Mutating an antibody Fv against a fungal ATG5 protein

The target was an ATG5 UblA domain-containing autophagy protein from Colletotrichum, and the sequence used may represent a single domain of it. The site was a patch of strands bordered by loops and a helical stretch. The binder was an antibody Fv, made of a heavy and a light variable domain. All structures here were computed, and every gain or loss in binding is a prediction rather than a measurement.

Target sequence: MDSIPQTLWDAKVPLHITHPSHPNTPLITSLPRFSYLALLVPRCSAFFRSQVSAFHHEELLLRNLPLGLLVDLYQPSLPWRLTVSDGDSWDISDTFLNCVKEVS

Starting Fv: VH: QVQLQESGPGLVKPSETLSLTCTVSGFSFSSSLWSWIRQPPGKGLEWIGYIFYKSLTNFHSPLKSRVTISVDTSKNQFSLKLSSVTAADTAVYYCAKADLDSESSEYGGPNFDYWGQGTLVTVSS VL: DIQMTQSPSSLSASVGDRVTITCRASENIYNNLAWYQQKQGKAPKLLLYAADKLEDGVPSRFSGSGSGTDYTLTISSLQPEDFATYFCQHSYSIPWTFGQGTKLEIK

Structure prediction before any mutation:
């Protein structure tokens, strides 16, 4: 492990968050892999001046799972470009078992 | 503790490319936003642009066609290239880090909490 | 682009005075505003963020207020080390811009 300090520094996930109604005001932040996107809801709601309730990777509604697990499941390019939406619409995201079904 | 230090030539000829490097110690590029900001002598600060996590860049619109910001993570460095310089590009150039920690950035956009000492670049024949 | 306009451009004051510097944004920036202090020949130093939040290590005589487009930096009792140039900066929409600065001088 010839870059141990660098690997420890990279434990956080860099996030680039946008709201469709505010295209020029990205919220740029990072969170540890153990954190949850839901913790950003109050901050996103204040920043975007709306009632943010959900995060999307492309067209996919993300479940409230540990951020590191979401990163490992979707393997996005970093920084992870997320879009928020207002109101509800928590879709039941795939569980680990459902992801195994799709591999076939 | 975070430290930033600019390096590069102090004199650049008109029409050539200004090239500066910022060496960062005490922090990782993966969780921060890194920026170049300049100040013409006796004048105010002008944000040039940033790079977020080695790849996502944004620039001040008037400079966009002439500016490149890049990262070398193996050297803990990020760089500025500004092409086709004129006397108007004479300034003190600063590198800076914006705080992206969720505890300190709860209220929106980034704040430049660490700055290099600055380096004067003069554009002259 | 959001333009930031500071006033006054320069100000003379004595030690112990209460000093107020204003910053106006061309559109609402929803408190996404920072204040910086720059002493001659030095890099800027962050004083306040989010319009009214004090950066760690900054003396409590510095305070910020305002909302919408109008923001204010106040120094409640000016000290000799406070003579510097002060800049506001918004971080709401791209591009991020600075005010032109306010130079605070001893008189």
């Amino acid at each position: 492990m010839d870059s141990i300090p660098q690997t420890l520094w990279d434990a956080k996930v860099p996030l680039h968050i946008t709201h469709p109604s505010h295209p020029n005001t990205p919220l740029i932040t990072s969170l540890p892999r153990f954190s949850y996107l839901a913790l950003l809801v109050p901050r996103c709601s204040a920043f975007f001046r709306s009632q943010v309730s959900a995060f999307h990777h492309e067209e996919l509604l993300l479940r409230n799972l540990p951020l590191g697990l979401l990163v490992d499941l979707y393997q996005p390019s970093l920084p992870w470009r997320l879009t928020v939406s207002d109101g509800d619409s928590w879709d039941i995201s795939d569980t680990f078992l459902n992801c195994v079904k799709e591999v076939s | 503790q975070v430290q930033l230090q600019e390096s590069g030539p102090g004199l650049v000829k008109p029409s050539e490319t200004l090239s500066l490097t910022c060496t960062v110690s005490g922090f990782s590029f993966s969780s921060s936003l890194w920026s170049w900001i300049r100040q013409p002598p006796g004048k105010g600060l002008e944000w040039i642009g940033y790079i977020f996590y080695k790849s996502l860049t944004n620039f001040h619109s008037p400079l966009k066609s002439r500016v490149t910001i890049s990262v070398d993570t193996s050297k803990n460095q990020f760089s500025l290239k500004l092409s086709s310089v004129t006397a108007a590009d004479t300034a003190v150039y600063y590198c800076a880090k914006a705080d992206l920690d969720s505890e300190s950035s709860e209220y929106g956009g980034p704040n430049f909490d660490y700055w290099g000492q600055g380096t004067l670049v003069t554009v002259s024949s | 682009d959001i333009q930031m306009t500071q006033s006054p451009s320069s100000l003379s004051a004595s030690v112990g005075d209460r000093v107020t510097i204003t910053c106006r944004a061309s559109e609402n920036i929803y408190n996404n505003l920072a204040w910086y202090q720059q002493k001659q020949g030095k890099a800027p130093k962050l004083l306040l963020y989010a319009a009214d939040k004090l950066e760690d290590g900054v003396p409590s005589r510095f305070s910020g207020s305002g909302s919408g487009t109008d923001y204010t930096l106040t120094i409640s009792s000016l000290q000799p080390e406070d003579f510097a140039t002060y800049f506001c900066q918004h971080s709401y929409s791209i591009p991020w811009t600075f005010g032109q600065g306010t130079k605070l001088e001893i008189k």

Residues are numbered sequentially along each chain, not by an antibody scheme. Binder residues are labelled heavy or light, and all others belong to the target.

In the starting model, heavy CDR-H2 lay against target P14, H16, L78 and P79, while side chains from both chains gathered around I28. The backbone of CDR-H3 hydrogen-bonded to R43, and the light chain met N24 to P26, F47 and R49. Each trial was made on, and compared with, the best design up to that point, called the parent sequence.

Trial 1. Heavy F27→L was predicted to be neutral. Neither the phenylalanine nor the leucine at this CDR-H1 position kept a lasting contact with the target. Exchanging one hydrophobic side chain for another therefore had little to offer the interface, and the parent sequence was retained.

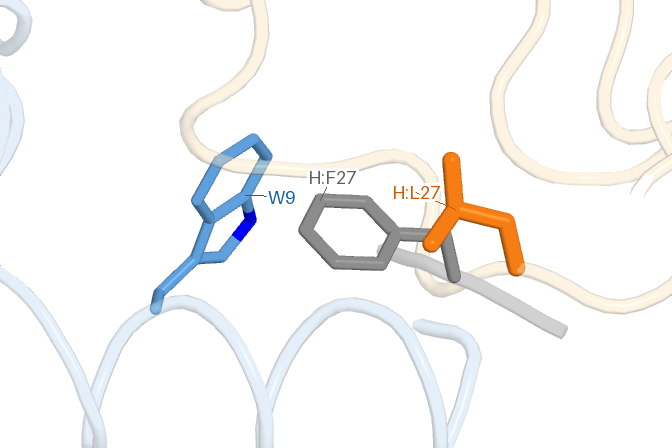
Heavy F27→L is shown with target W9, with the old side chain in gray, the new one in orange and target residues in blue. Here and below, any dashes link polar atoms that lie close in one sampled model; the text counts only contacts that most of the models share.

Trial 2. Light I94→V, in CDR-L3, made no appreciable difference by the score. The isoleucine had rested against target P26 and formed a main-chain hydrogen bond with the backbone of N24. Valine, one carbon shorter, gave up the P26 contact but kept the bond, which needs no particular side chain. The lost contact was apparently worth little, and the mutation was not kept.

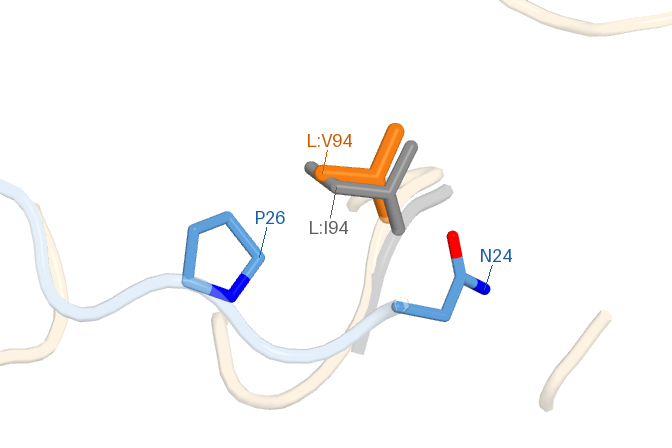
Light I94→V is shown with target N24 and P26.

Trial 3. The predicted effect of heavy Y53→V + heavy S105→Y was negligible. In CDR-H2, valine still touched target P14 and P79 but no longer reached L78. In CDR-H3, the backbone hydrogen bond from heavy S105 to R43 gave way to a glancing contact by the tyrosine, and light N32 lost its contact with F47. These losses did not show in the outcome, though the two mutations could have offset each other. Neither was carried forward.

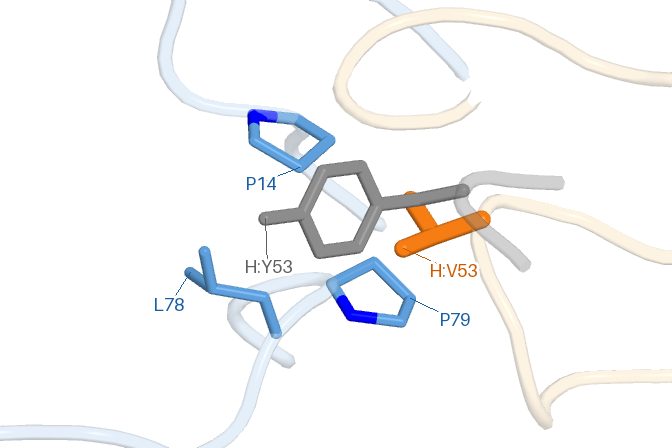
Heavy Y53→V is shown with target P14, L78 and P79.

Trial 4. With light W96→Y, the design was expected to bind about as well as the parent sequence. The tryptophan in CDR-L3 had leaned on target I28, whereas the smaller tyrosine only grazed I28 and P26. Several heavy-chain residues also covered I28, which may explain why loosening this one contact was tolerated. Tryptophan stayed.

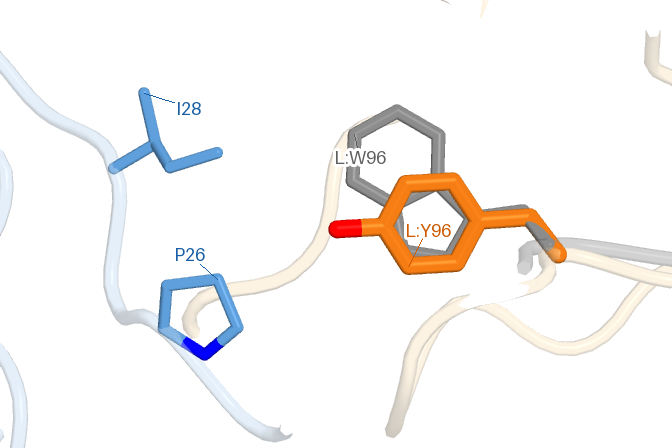
Light W96→Y is shown with target P26 and I28.

Trial 5. Heavy S30→A was predicted to be neutral. This CDR-H1 serine had only brushed target P14, and alanine made no persistent contact. The hydroxyl had no hydrogen bond to the target to lose, so the starting design remained the parent sequence.

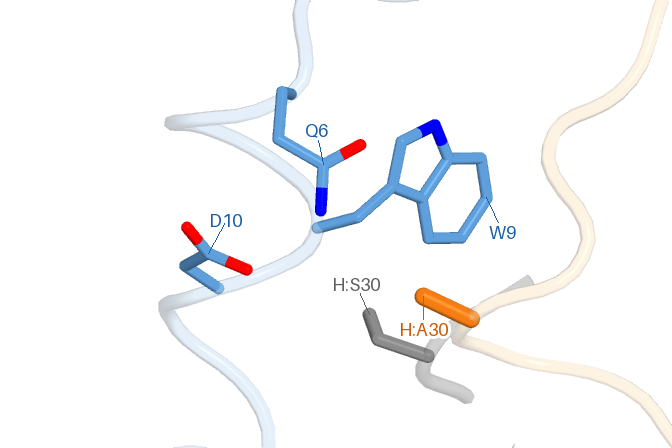
Heavy S30→A is shown with target Q6, W9 and D10.

Trial 6. Light Y30→Q was superior by the score. Both residues at this CDR-L1 position lay against target R49. Elsewhere, heavy S55 gained a hydrogen bond to the backbone of L78, while light W96 lost its contact with I28. The local contacts did not explain the gain, although a slim, flexible amide may fit beside an arginine at the end of a helix more easily than a rigid ring does. This design became the parent sequence.

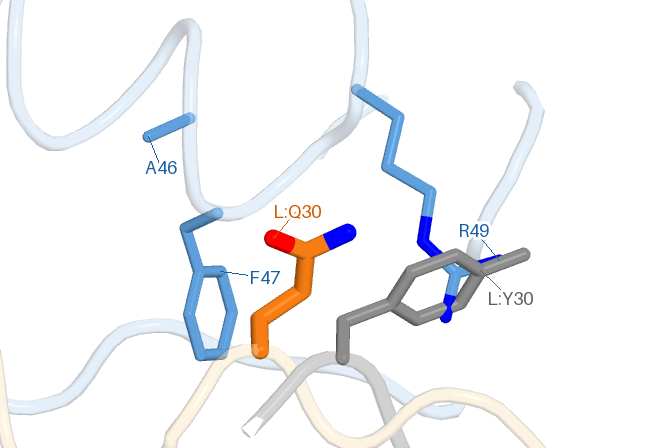
Light Y30→Q is shown with target A46, F47 and R49.

Trial 7. Heavy F52→A was predicted to be strongly deleterious. From CDR-H2, the phenylalanine had spanned target P14, L15, I28 and P79, a hydrophobic surface formed by strands and a neighbouring loop. Alanine reached only P79, probably leaving a gap where the ring had been buried. A new backbone hydrogen bond from heavy S105 to R43, and added contacts of light I94 with N24 and light W96 with I28, did not compensate. The mutation was discarded.

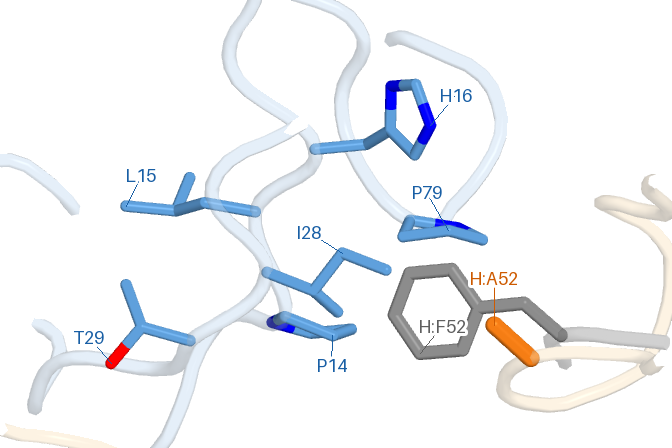
Heavy F52→A is shown with target P14, L15, H16, I28, T29 and P79.

Trial 8. Heavy S102→N left predicted binding essentially unchanged. The backbone of this CDR-H3 serine had hydrogen-bonded to target R43, which the asparagine scarcely touched. Other backbone groups in the loop were within reach of R43, so this particular bond may have been redundant. The parent sequence stood.

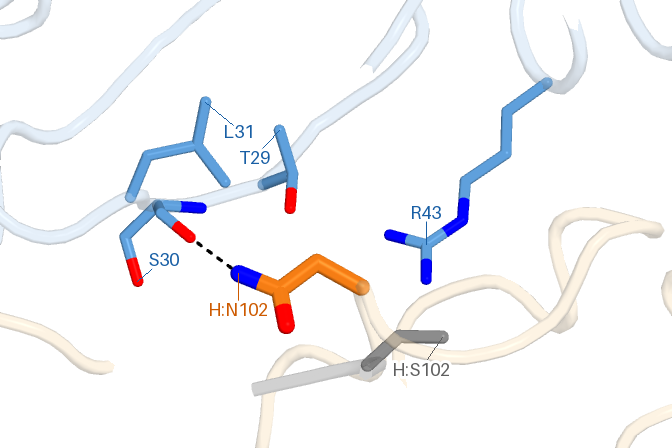
Heavy S102→N is shown with target T29, S30, L31 and R43.

Trial 9. Heavy G109→Q was expected to give a stronger binder. Glycine at this CDR-H3 position had made no stable contact. Glutamine hydrogen-bonded to the backbone of target P26 and I28 and settled against L27 and F47, and the adjacent heavy P110 came to rest on I28. A glutamine amide can both donate and accept hydrogen bonds, which suits the exposed backbone of a strand, and this pairing plausibly accounted for the gain. The mutation joined light Y30→Q in the parent sequence.

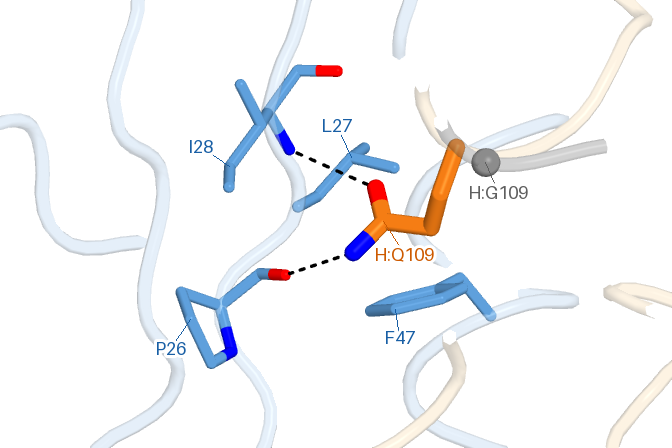
Heavy G109→Q is shown with target P26, L27, I28 and F47.

Trial 10. Heavy P110→I had a large negative predicted effect. Proline had sat against target I28, but isoleucine, though also hydrophobic, held no contact. The changes spread along CDR-H3: heavy G108 lost its backbone hydrogen bond to R43, and heavy Q109 lost its bond to the backbone of P26. Heavy L56 also parted from R81. Proline restricts backbone rotation, so it probably held the loop in a shape that positioned its neighbours. It was retained.

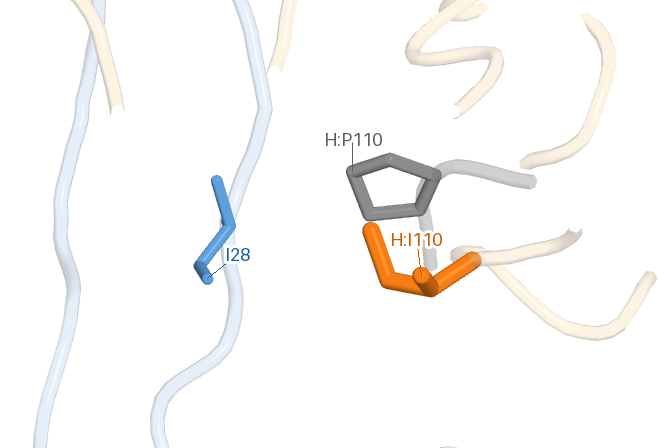
Heavy P110→I is shown with target I28.

Trial 11. Heavy Y53→F + heavy Q109→G was inferior by the score. Phenylalanine preserved the tyrosine's contacts with target P14, L78 and P79. Glycine forfeited the hydrogen bonds to P26 and I28 and the contacts with L27 and F47, while heavy G108 let go of R43 and heavy P110 of I28. Since trial 9 had tested the opposite change at heavy 109 alone, losing the glutamine was the likelier cause. Both mutations were dropped.

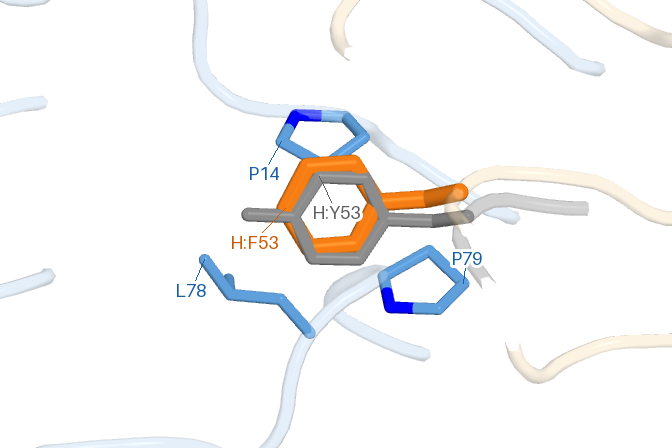
Heavy Y53→F is shown with target P14, L78 and P79.

Trial 12. The predicted effect of heavy Y53→S was neutral. Like valine in trial 3, serine stayed in contact with target P14 and P79 but fell short of L78. A ring thus seemed dispensable here, in contrast to heavy F52 next door. Adjacent aromatic residues can contribute very unequally. The parent sequence kept its tyrosine.

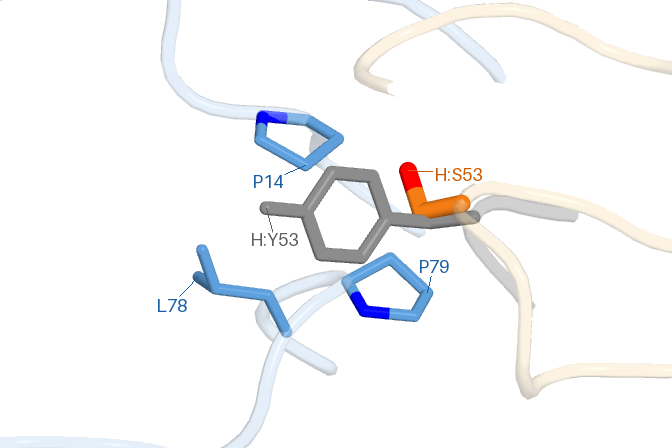
Heavy Y53→S is shown with target P14, L78 and P79.

Trial 13. Heavy Y50→H was expected to give a weaker binder. The tyrosine, at the start of CDR-H2, had pressed against target I28. Histidine made only marginal contact, and heavy P110 lost its hold on I28 too. The smaller, more polar ring was presumably a poorer cover for this aliphatic side chain, and it was not adopted.

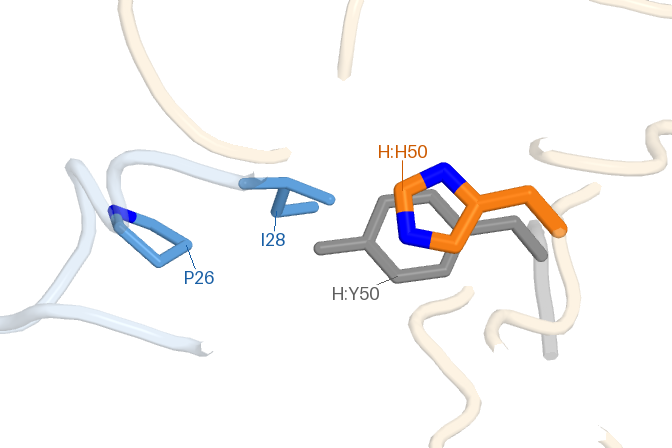
Heavy Y50→H is shown with target P26 and I28.

Trial 14. Heavy G108→T + light N28→K was predicted to be beneficial. In CDR-H3, threonine kept the backbone hydrogen bond that glycine had made to target R43. The loop gained backbone bonds from heavy D101 and heavy S102 to K12, and from heavy S105 to T29, while heavy Q109 lost contact with L27. In CDR-L1, lysine still lay against R49, but it lacked the asparagine's hydrogen bonds to that residue and brought two positive charges together, which is normally unfavourable. Replacing a flexible glycine may have settled CDR-H3, but neither mutation was tested alone, so neither could be credited. Both entered the parent sequence.

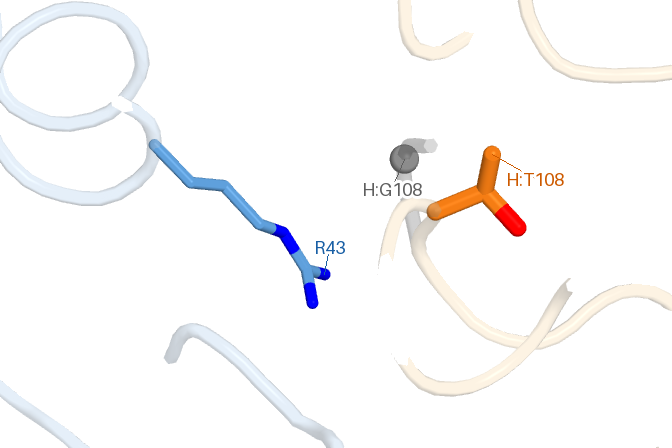
Heavy G108→T is shown with target R43.

Trial 15. Light Q30→Y was far inferior by the score. In the parent sequence, the glutamine now hydrogen-bonded to the backbone of target A46 as well as touching R49. Tyrosine kept only the R49 contact, and the Fv shifted on the target. Heavy F52 lost contact with H16, and heavy D101 and heavy S102 lost their bonds to K12. The result agreed with trial 6 and suggested that the amide helped seat the whole Fv. Glutamine was kept.

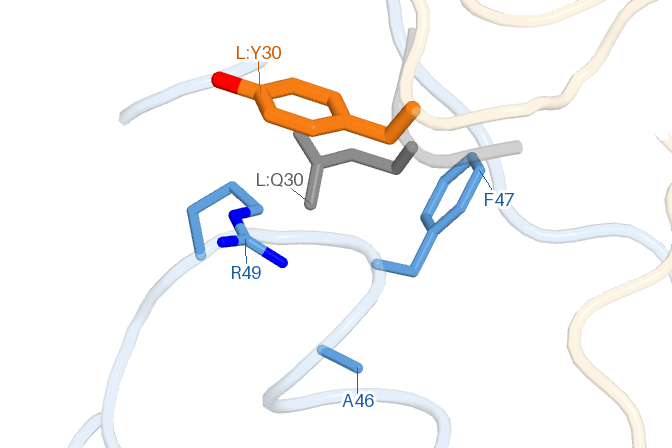
Light Q30→Y is shown with target A46, F47 and R49.

The best design overall came from trial 14 and carried heavy G108→T + heavy G109→Q + light N28→K + light Y30→Q. It was predicted to be a much stronger binder than the starting Fv, and its interface was modelled with confidence.

Final Fv: VH: QVQLQESGPGLVKPSETLSLTCTVSGFSFSSSLWSWIRQPPGKGLEWIGYIFYKSLTNFHSPLKSRVTISVDTSKNQFSLKLSSVTAADTAVYYCAKADLDSESSEYTQPNFDYWGQGTLVTVSS VL: DIQMTQSPSSLSASVGDRVTITCRASEKIQNNLAWYQQKQGKAPKLLLYAADKLEDGVPSRFSGSGSGTDYTLTISSLQPEDFATYFCQHSYSIPWTFGQGTKLEIK

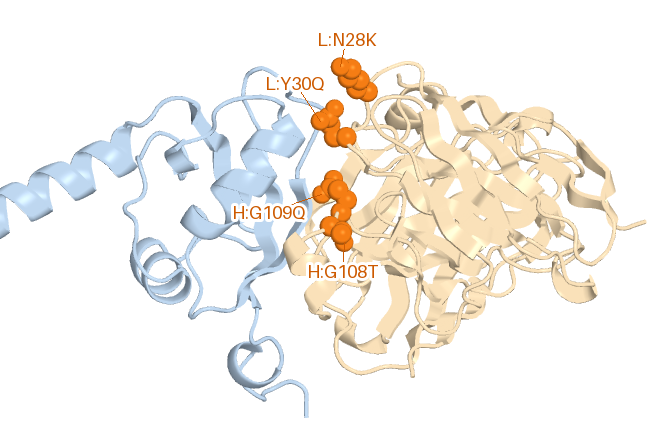
The whole final complex is shown with the target in pale blue, the binder in pale orange and the side chains that differ from the start as orange spheres.

Against this target, the predictions favored large hydrophobic side chains over the surface around P14, I28 and P79, above all phenylalanine at heavy 52, together with tyrosine at heavy 50. They favored amides where target backbone was available: glutamine at heavy 109 for P26 and I28, and at light 30 for A46. In CDR-H3 they favored proline at heavy 110, with the loop's backbone bonded to R43, K12 and T29. Threonine at heavy 108 and lysine at light 28 were supported only as a pair. The substitutions tried at heavy 27, 30 and 102 and light 94 and 96, and serine at heavy 53, made little predicted difference. The changes to avoid were shrinking heavy F52, placing histidine at heavy 50, swapping heavy P110 for isoleucine, and returning heavy 109 to glycine or light 30 to tyrosine.